The target was an HPt domain-containing protein from Pirellulales, possibly a single domain of a longer chain. Its binding site was mostly helical, and the binder was a 79-residue miniprotein. All structures and binding effects described here were computed, not measured.

Target sequence: MTTTQFDALAKVINVDDLMSRCMGNLDFVERILTIFQSRCEADVVELEEAIQCADLPRVQRIAHRLKGACANAGATNLSQRANELWSAANKEFTDLLAARFVQFRQEWNDCTAILTNDASQSSLPAMAATP

Starting binder: SEAEEILEEEFEKFAADIMKMEDYSGFDLDVAKALLQTIVSMRSSGVVFSEAQLRRILREWFPDSPYIVRRLLRILRKA

In silico complex, binder last:
Amino acid sequence: MTTTQFDALAKVINVDDLMSRCMGNLDFVERILTIFQSRCEADVVELEEAIQCADLPRVQRIAHRLKGACANAGATNLSQRANELWSAANKEFTDLLAARFVQFRQEWNDCTAILTNDASQSSLPAMAATP
Amino acid sequence: SEAEEILEEEFEKFAADIMKMEDYSGFDLDVAKALLQTIVSMRSSGVVFSEAQLRRILREWFPDSPYIVRRLLRILRKA
């Protein structure tokens, strides 16, 4: 991981905190970010489905998992957004859930774009056309 | 290496126990395994960890789970 990669990451991750937690080991930092991205991507998909179905207990469970995972990865803003989703689901404020998810999804997309490092690695479409 | 083999065997036992508990997730298991593998690798490269240092590191990653901290310390003692 380069200095330029760290500067981009700092916009969405508390990089100094993560590096300290990882004992200064860059390989471990990269492993944590890989685990974070892969595990949370599945949770974000499930979260959207649960919100669309108004399945509040499921929203609460997934949001709680994401809050913890985001905190562990140093994604402080995302952790706060997940906490807001958890709180809204816990209070049964269903009208608020959709708005909170839009905020979370945008910040998640911004974070994953940086984590995939797409600008430096791939200039080709990663996904097949979906007709 | 022998340390990595011991880690793998002991972690598999730990993971089986954790999967029976609703409070822990696949994310927690992946992080725990990566953390232990990193510590073992750093030790093989000459880094020395005291027990107090290991406990502090593990508590930072699992602050609300003293059970996980104790189980992971036990694995590191064997590896």

The site combined hydrophobic target residues (Met23, Phe28, Ile32, Ile35, Phe36, Ala69) with polar ones (Arg21, Arg31, Arg39, Asn72). The binder met it mainly through helices 2 and 3. Each mutant was made from the parent, meaning the best design so far. Mutated positions always belong to the binder, and their contact partners to the target.

Glu60Tyr replaced a helix 3 glutamate that rested against target Arg21. Compared with the parent, it was predicted to reduce affinity. Tyr60 made a backbone hydrogen bond to Arg21 but lost the packing, suggesting that the rigid ring fitted poorly beside the arginine.

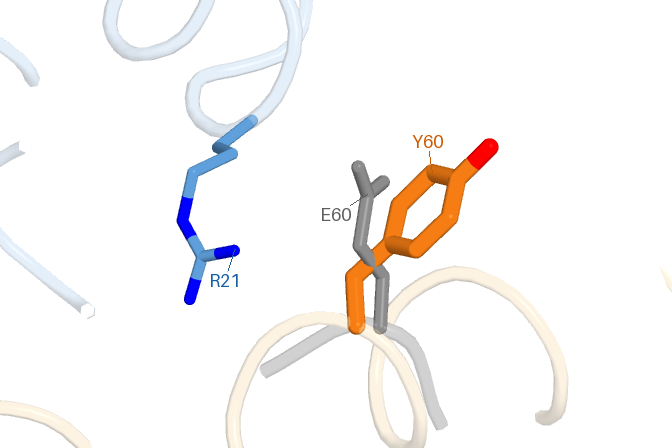
Glu60Tyr beside target Arg21, with the old side chain gray, the new one orange and target residues blue. Each close-up shows one of several predicted models, with close polar atoms joined by dashes; the text counts only contacts that most of the models share.

Gln37Glu changed a helix 2 residue that hydrogen-bonded to target Arg31. Taken alone, the mutant was expected to bind about as tightly as the parent. Glu37 formed a salt bridge with Arg31, and binder Glu60 gained one with Arg21. Burying charges costs hydration, which may have offset their attraction.

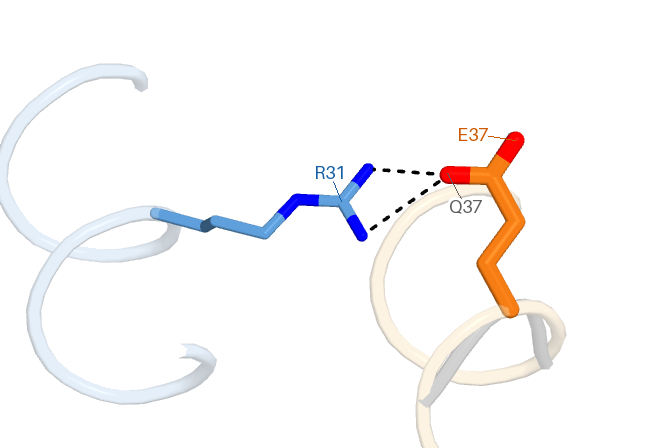
Gln37Glu with target Arg31.

Glu60Ile returned to the glutamate lying against target Arg21. In the computational screen, it left binding essentially unchanged. Ile60 kept the packing and added a backbone hydrogen bond to Arg21, so a negative charge seemed dispensable here.

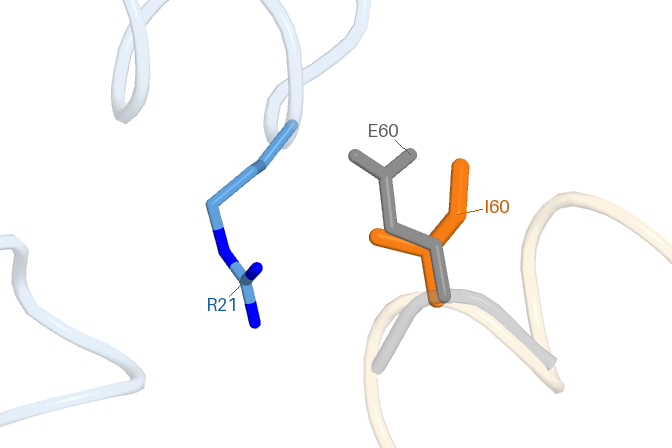
Glu60Ile with target Arg21.

Phe27Leu + Ala34Arg + Thr38Val altered helix 2, where Phe27 had contacted target Ile35, Phe36, Arg39, Ala69 and Asn72, Ala34 had touched Phe28, and Thr38 had touched Asn25 and Phe28. The predicted effect on binding was strongly negative. The binder took a different pose, with Leu27 lacking a steady partner, Arg34 against Met23 and Val38 against Phe28. Losing the ring or crowding position 34 could each have contributed. None of these mutations was kept.

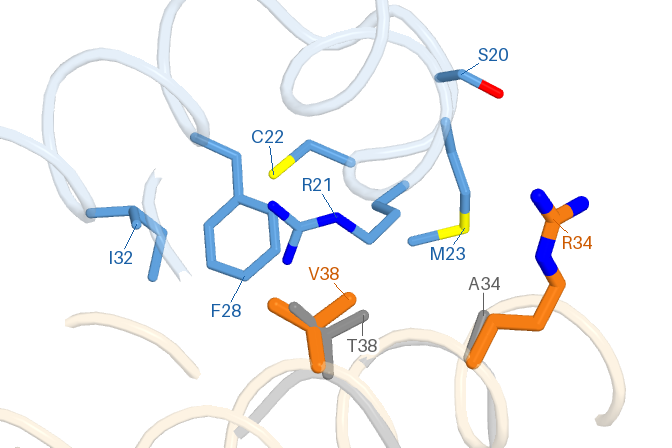
Thr38Val and Ala34Arg with target Ser20, Arg21, Cys22, Met23, Phe28 and Ile32, the old binder laid onto the new pose.

Phe27Glu + Ala34Lys + Glu60Arg replaced the ring near target Ile35 and Phe36, the methyl on Phe28 and the glutamate on Arg21. Relative to the parent, it was predicted to reduce affinity sharply. No reliable pose emerged. Placing charges against hydrophobic surface was a plausible cause, though the mutations were not separated.

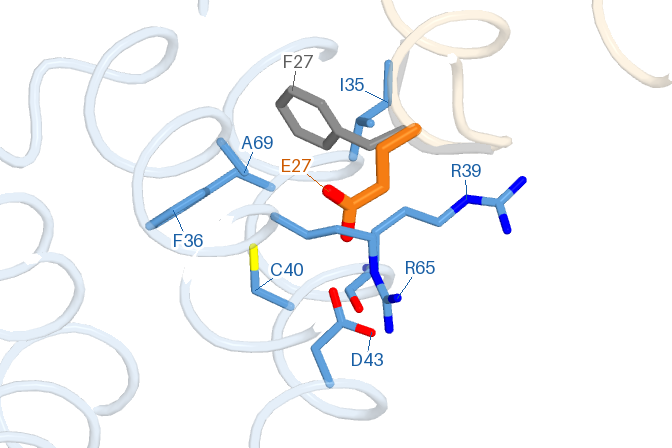
Phe27Glu laid onto the earlier pose, with target Ile35, Phe36, Arg39, Cys40, Asp43, Arg65 and Ala69.

Phe27Gln + Met42Thr + Glu60Tyr changed the same ring, a helix 2 methionine on target Met23 and the neighbor of Arg21. This mutant was expected to bind far less tightly than the parent. Gln27 retained only Arg39, Thr42 grazed Asn25, and Tyr60 scarcely reached Arg21. Lost hydrophobic packing probably added to the penalty already seen with Tyr60.

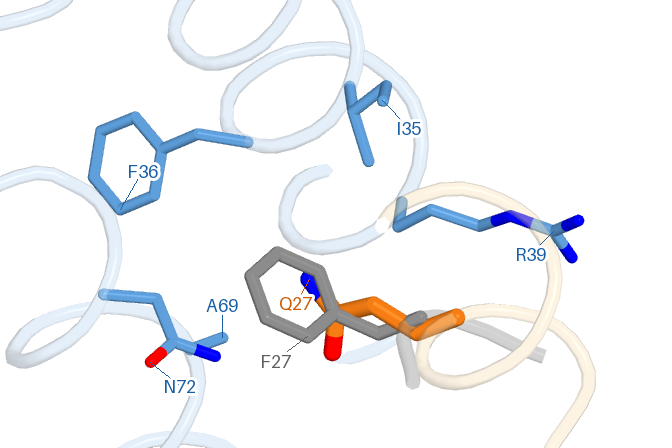
Phe27Gln with target Ile35, Phe36, Arg39, Ala69 and Asn72.

Phe27His + Leu35Met + Phe49Glu altered that ring, a helix 2 leucine on target Phe28 and a loop phenylalanine on Met23. The calculations indicated much weaker binding. The binder could not be placed with confidence. Making both phenylalanine positions more polar may have been responsible, but no single mutation could be blamed.

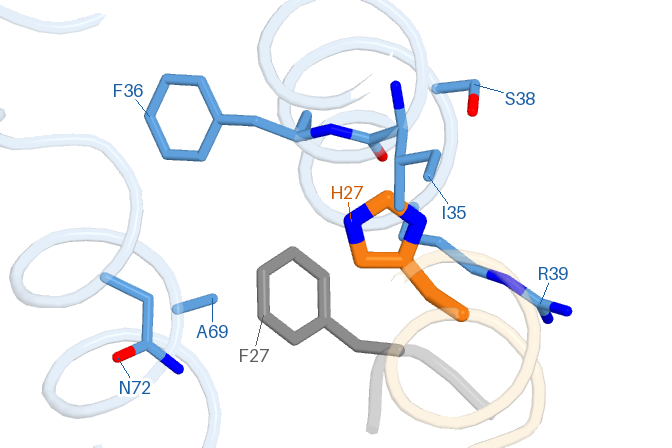
Phe27His laid onto the earlier pose, with target Ile35, Phe36, Ser38, Arg39, Ala69 and Asn72.

Leu35Arg changed only the leucine that sat against target Phe28. Its modelled effect on binding was strongly negative. Again there was no dependable pose, probably because a long, charged side chain could not be accommodated in this hydrophobic contact.

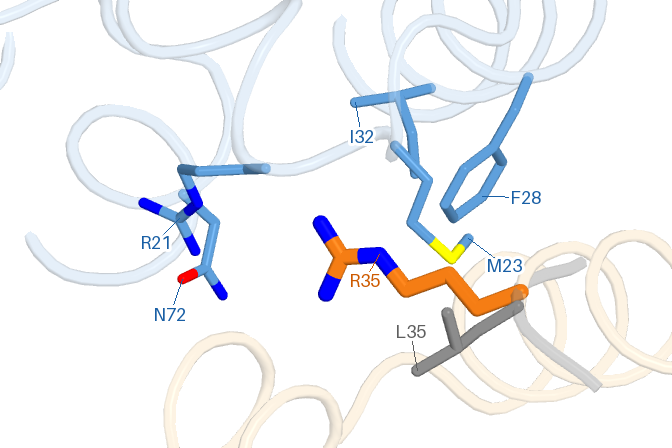
Leu35Arg laid onto the earlier pose, with target Arg21, Met23, Phe28, Ile32 and Asn72.

Phe27Tyr added a hydroxyl to the ring contacting target Ile35, Phe36, Arg39, Ala69 and Asn72. Compared with the parent, it was predicted to enhance affinity. Tyr27 still lay against Ile35, Arg39 and Ala69 and now hydrogen-bonded to Asn72, although the Phe36 contact dropped out. Binder Glu60 also gained a salt bridge to Arg21. The gain likely came from adding a polar partner for Asn72 while keeping the aromatic ring. This mutant became the parent.

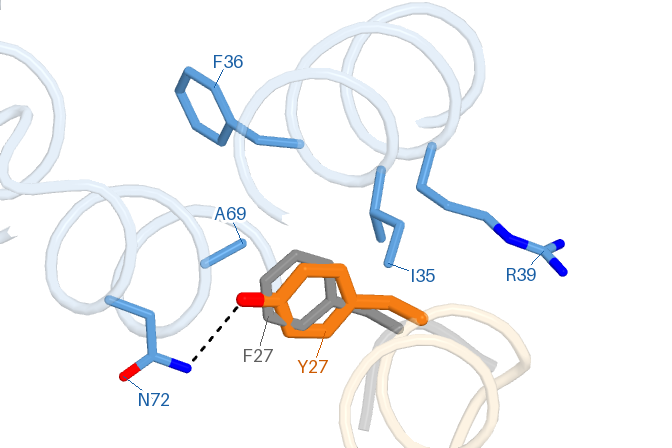
Phe27Tyr with target Ile35, Phe36, Arg39, Ala69 and Asn72.

Glu60Arg reversed a charge that now lay near the like-charged target Asp17, while meeting Arg21 through packing, a salt bridge and a backbone hydrogen bond. On its own, it was expected to bind about as tightly as the parent. Arg60 formed a salt bridge with Asp17 and a hydrogen bond to Ser20, but sat close to the positive Arg21. Either charge apparently met both attraction and repulsion here.

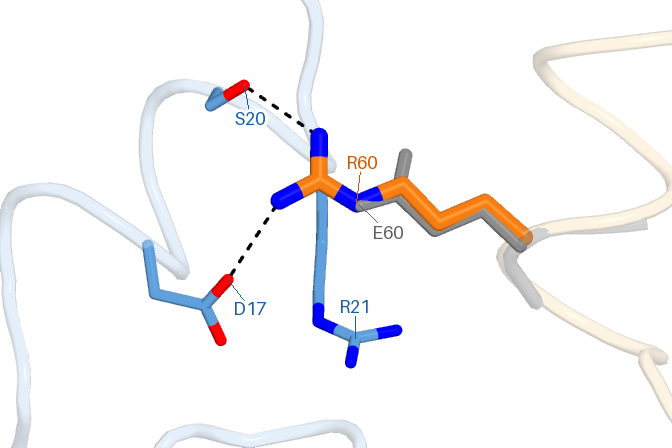
Glu60Arg with target Asp17, Ser20 and Arg21.

Ser25Ala + Asp30Glu + Glu60Ser changed a loop serine brushing target Arg65, a helix 2 aspartate that touched Ile35 and paired with Arg39, and the partner of Arg21. In the screen, the combination was predicted to weaken binding. Ala25 had no steady contact, Glu30 kept the salt bridge, and Ser60 only packed against Arg21. Binder Tyr27 and Trp61 gained packing on Asn72 and Leu18, respectively, so the contacts gave no clear explanation.

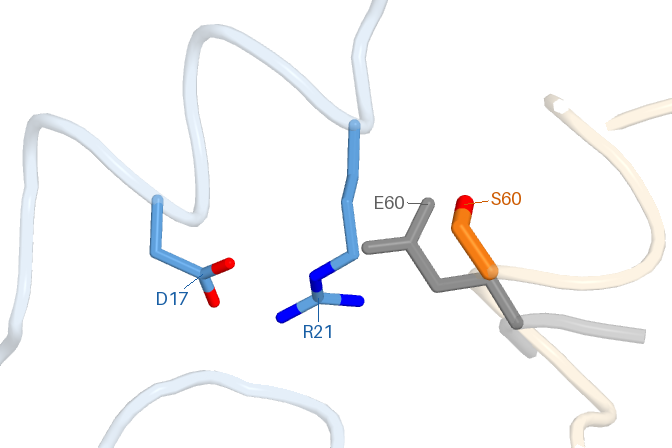
Glu60Ser with target Asp17 and Arg21.

Gln37Glu was tried again in the Tyr27 parent, where the glutamine had no steady target contact. The computed effect on binding was neutral. Glu37 again paired with Arg31, suggesting that this salt bridge was worth little by itself.

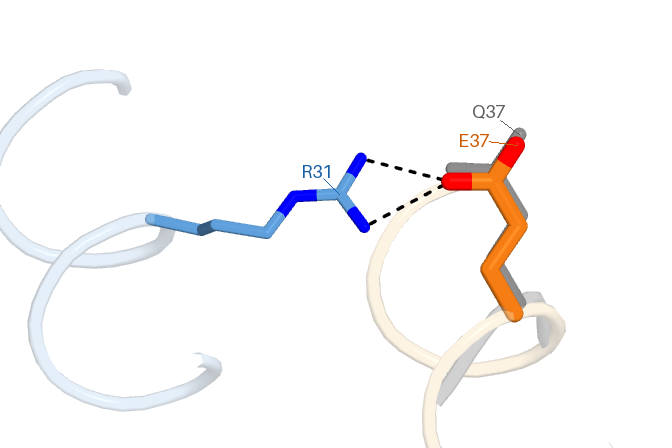
Gln37Glu in the Tyr27 parent, with target Arg31.

Ala34Arg enlarged the small helix 2 residue facing target Phe28. Against the parent, it was predicted to reduce affinity greatly. The pose shifted, Arg34 met Ile35 and hydrogen-bonded to Ser38, and binder Glu60 lost its backbone hydrogen bond to Arg21. There was probably too little room over Phe28, consistent with the earlier combinations carrying Arg34 or Lys34.

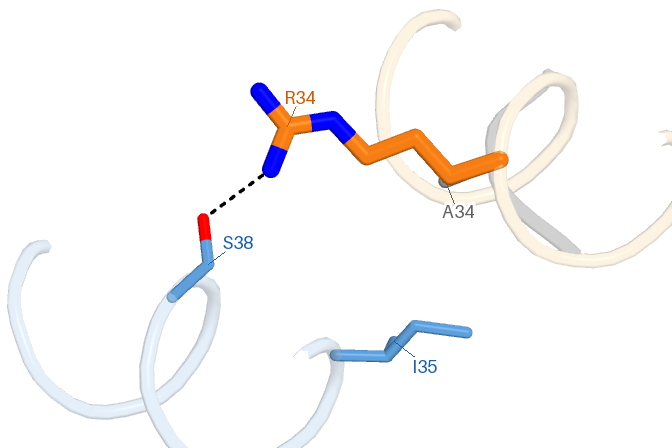
Ala34Arg with target Ile35 and Ser38, the old binder laid onto the new pose.

Glu4Gln removed a charge from a helix 1 position with no steady target contact. This mutant was expected to bind much as the parent did. Gln4 likewise made no contact, as suited a position away from the interface.

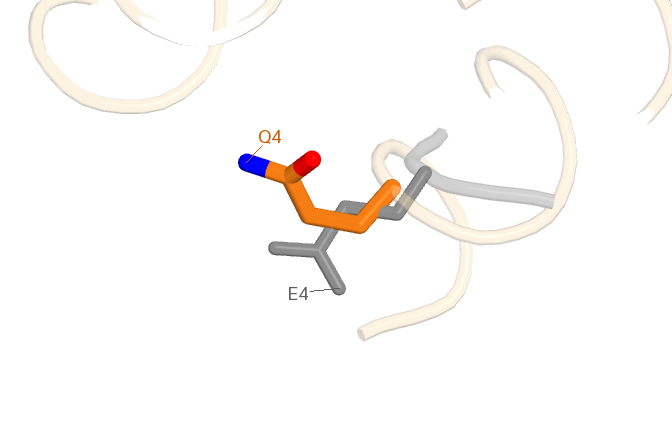
Glu4Gln, with no target residue close enough to be drawn.

Gln37Glu + Ser41Glu + Glu60Gly changed two helix 2 residues without steady contacts and the glutamate between target Asp17 and Arg21. In the screen, the set was predicted to strengthen binding. Glu37 paired with Arg31, Glu41 found no steady partner, and Gly60 only skimmed Arg21. Binder Tyr27 gained packing on Phe36 and Asn72, and Trp61 on Leu18. Removing the side chain at 60 may have relieved repulsion from Asp17 and let the aromatics settle, but similar gains had accompanied the weaker Ser60 combination. No single mutation could be credited, and all three passed into the new parent.

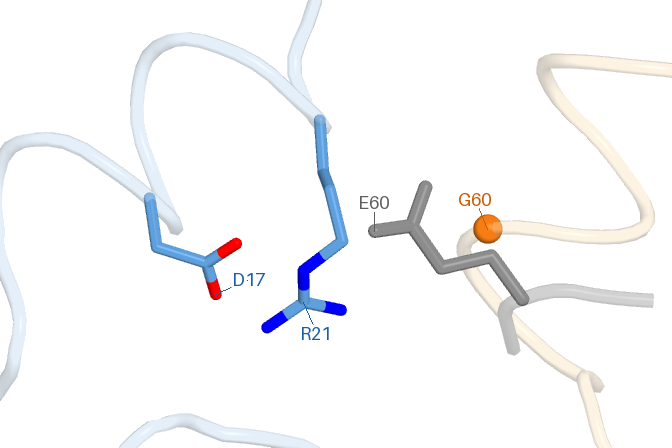
Glu60Gly with target Asp17 and Arg21.

Asp30Trp replaced the aspartate that touched target Ile35 and formed a salt bridge with Arg39. Its predicted effect on binding was strongly negative. Trp30 lay against both residues but could not pair with the arginine's charge. The lost salt bridge, the added bulk or both probably explained the drop.

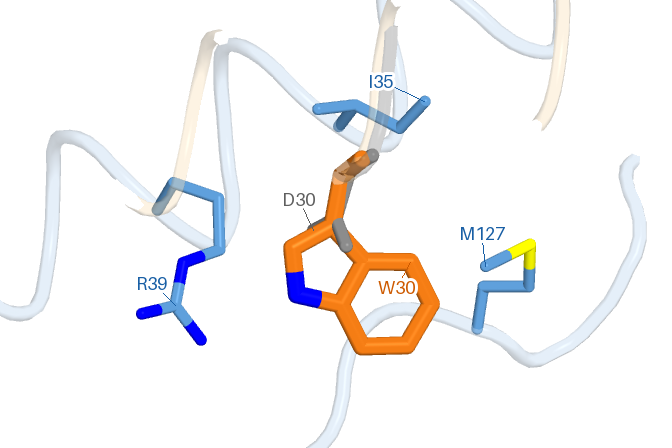
Asp30Trp with target Ile35, Arg39 and Met127.

Asp30Glu + Ala34Ile + Leu35Ile altered the partner of target Arg39 and two residues on Phe28. Compared with the parent, it was predicted to reduce affinity markedly. Glu30 kept the salt bridge, binder Ile35 stayed on Phe28, and Ile34 reached target Phe28, Arg31 and Ile35. Despite small gains at binder Thr38 and Gly60, Tyr27 lost its hold on Asn72 and Trp61 lost Leu18. Longer or β-branched side chains may have nudged the aromatics out of place, though their individual effects were unresolved.

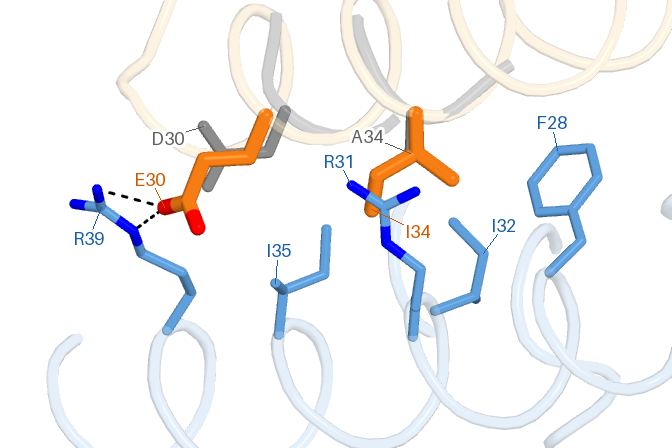
Ala34Ile and Asp30Glu with target Phe28, Arg31, Ile32, Ile35 and Arg39.

The best design overall was Phe27Tyr + Gln37Glu + Ser41Glu + Glu60Gly. It had a confidently modelled interface and was predicted to bind far better than the starting binder.

Final binder: SEAEEILEEEFEKFAADIMKMEDYSGYDLDVAKALLETIVEMRSSGVVFSEAQLRRILRGWFPDSPYIVRRLLRILRKA

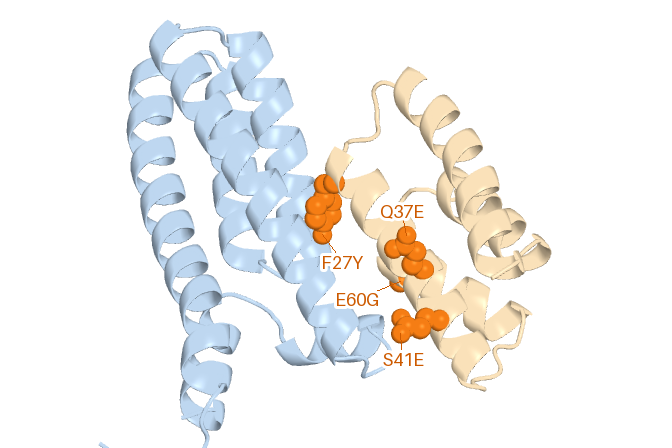
The final complex, with the target pale blue, the binder pale orange and side chains that differ from the start as orange spheres.

The predictions favored an aromatic residue at binder position 27, best of all a tyrosine that covered target Ile35, Phe36, Arg39 and Ala69 and hydrogen-bonded to Asn72. They also favored Asp30 opposite Arg39, and a small Ala34 and hydrophobic Leu35 against Phe28. In the final model, binder Trp61 spanned target Leu18, Arg21, Cys22, Phe28, Ile32 and Asn72, Val31 met Ile32, Thr38 met Asn25 and Phe28, and Ile39, Met42, Phe49 and Ile57 surrounded Met23, although none of these binder positions was tested alone. Position 60 tolerated varied side chains, though tyrosine fared worse, and the salt bridge from position 37 added little on its own. The changes to avoid, by these predictions, were bulk at 30 or 34, arginine at 35 and, judging from combinations only, replacing the ring at 27 with leucine or a polar residue.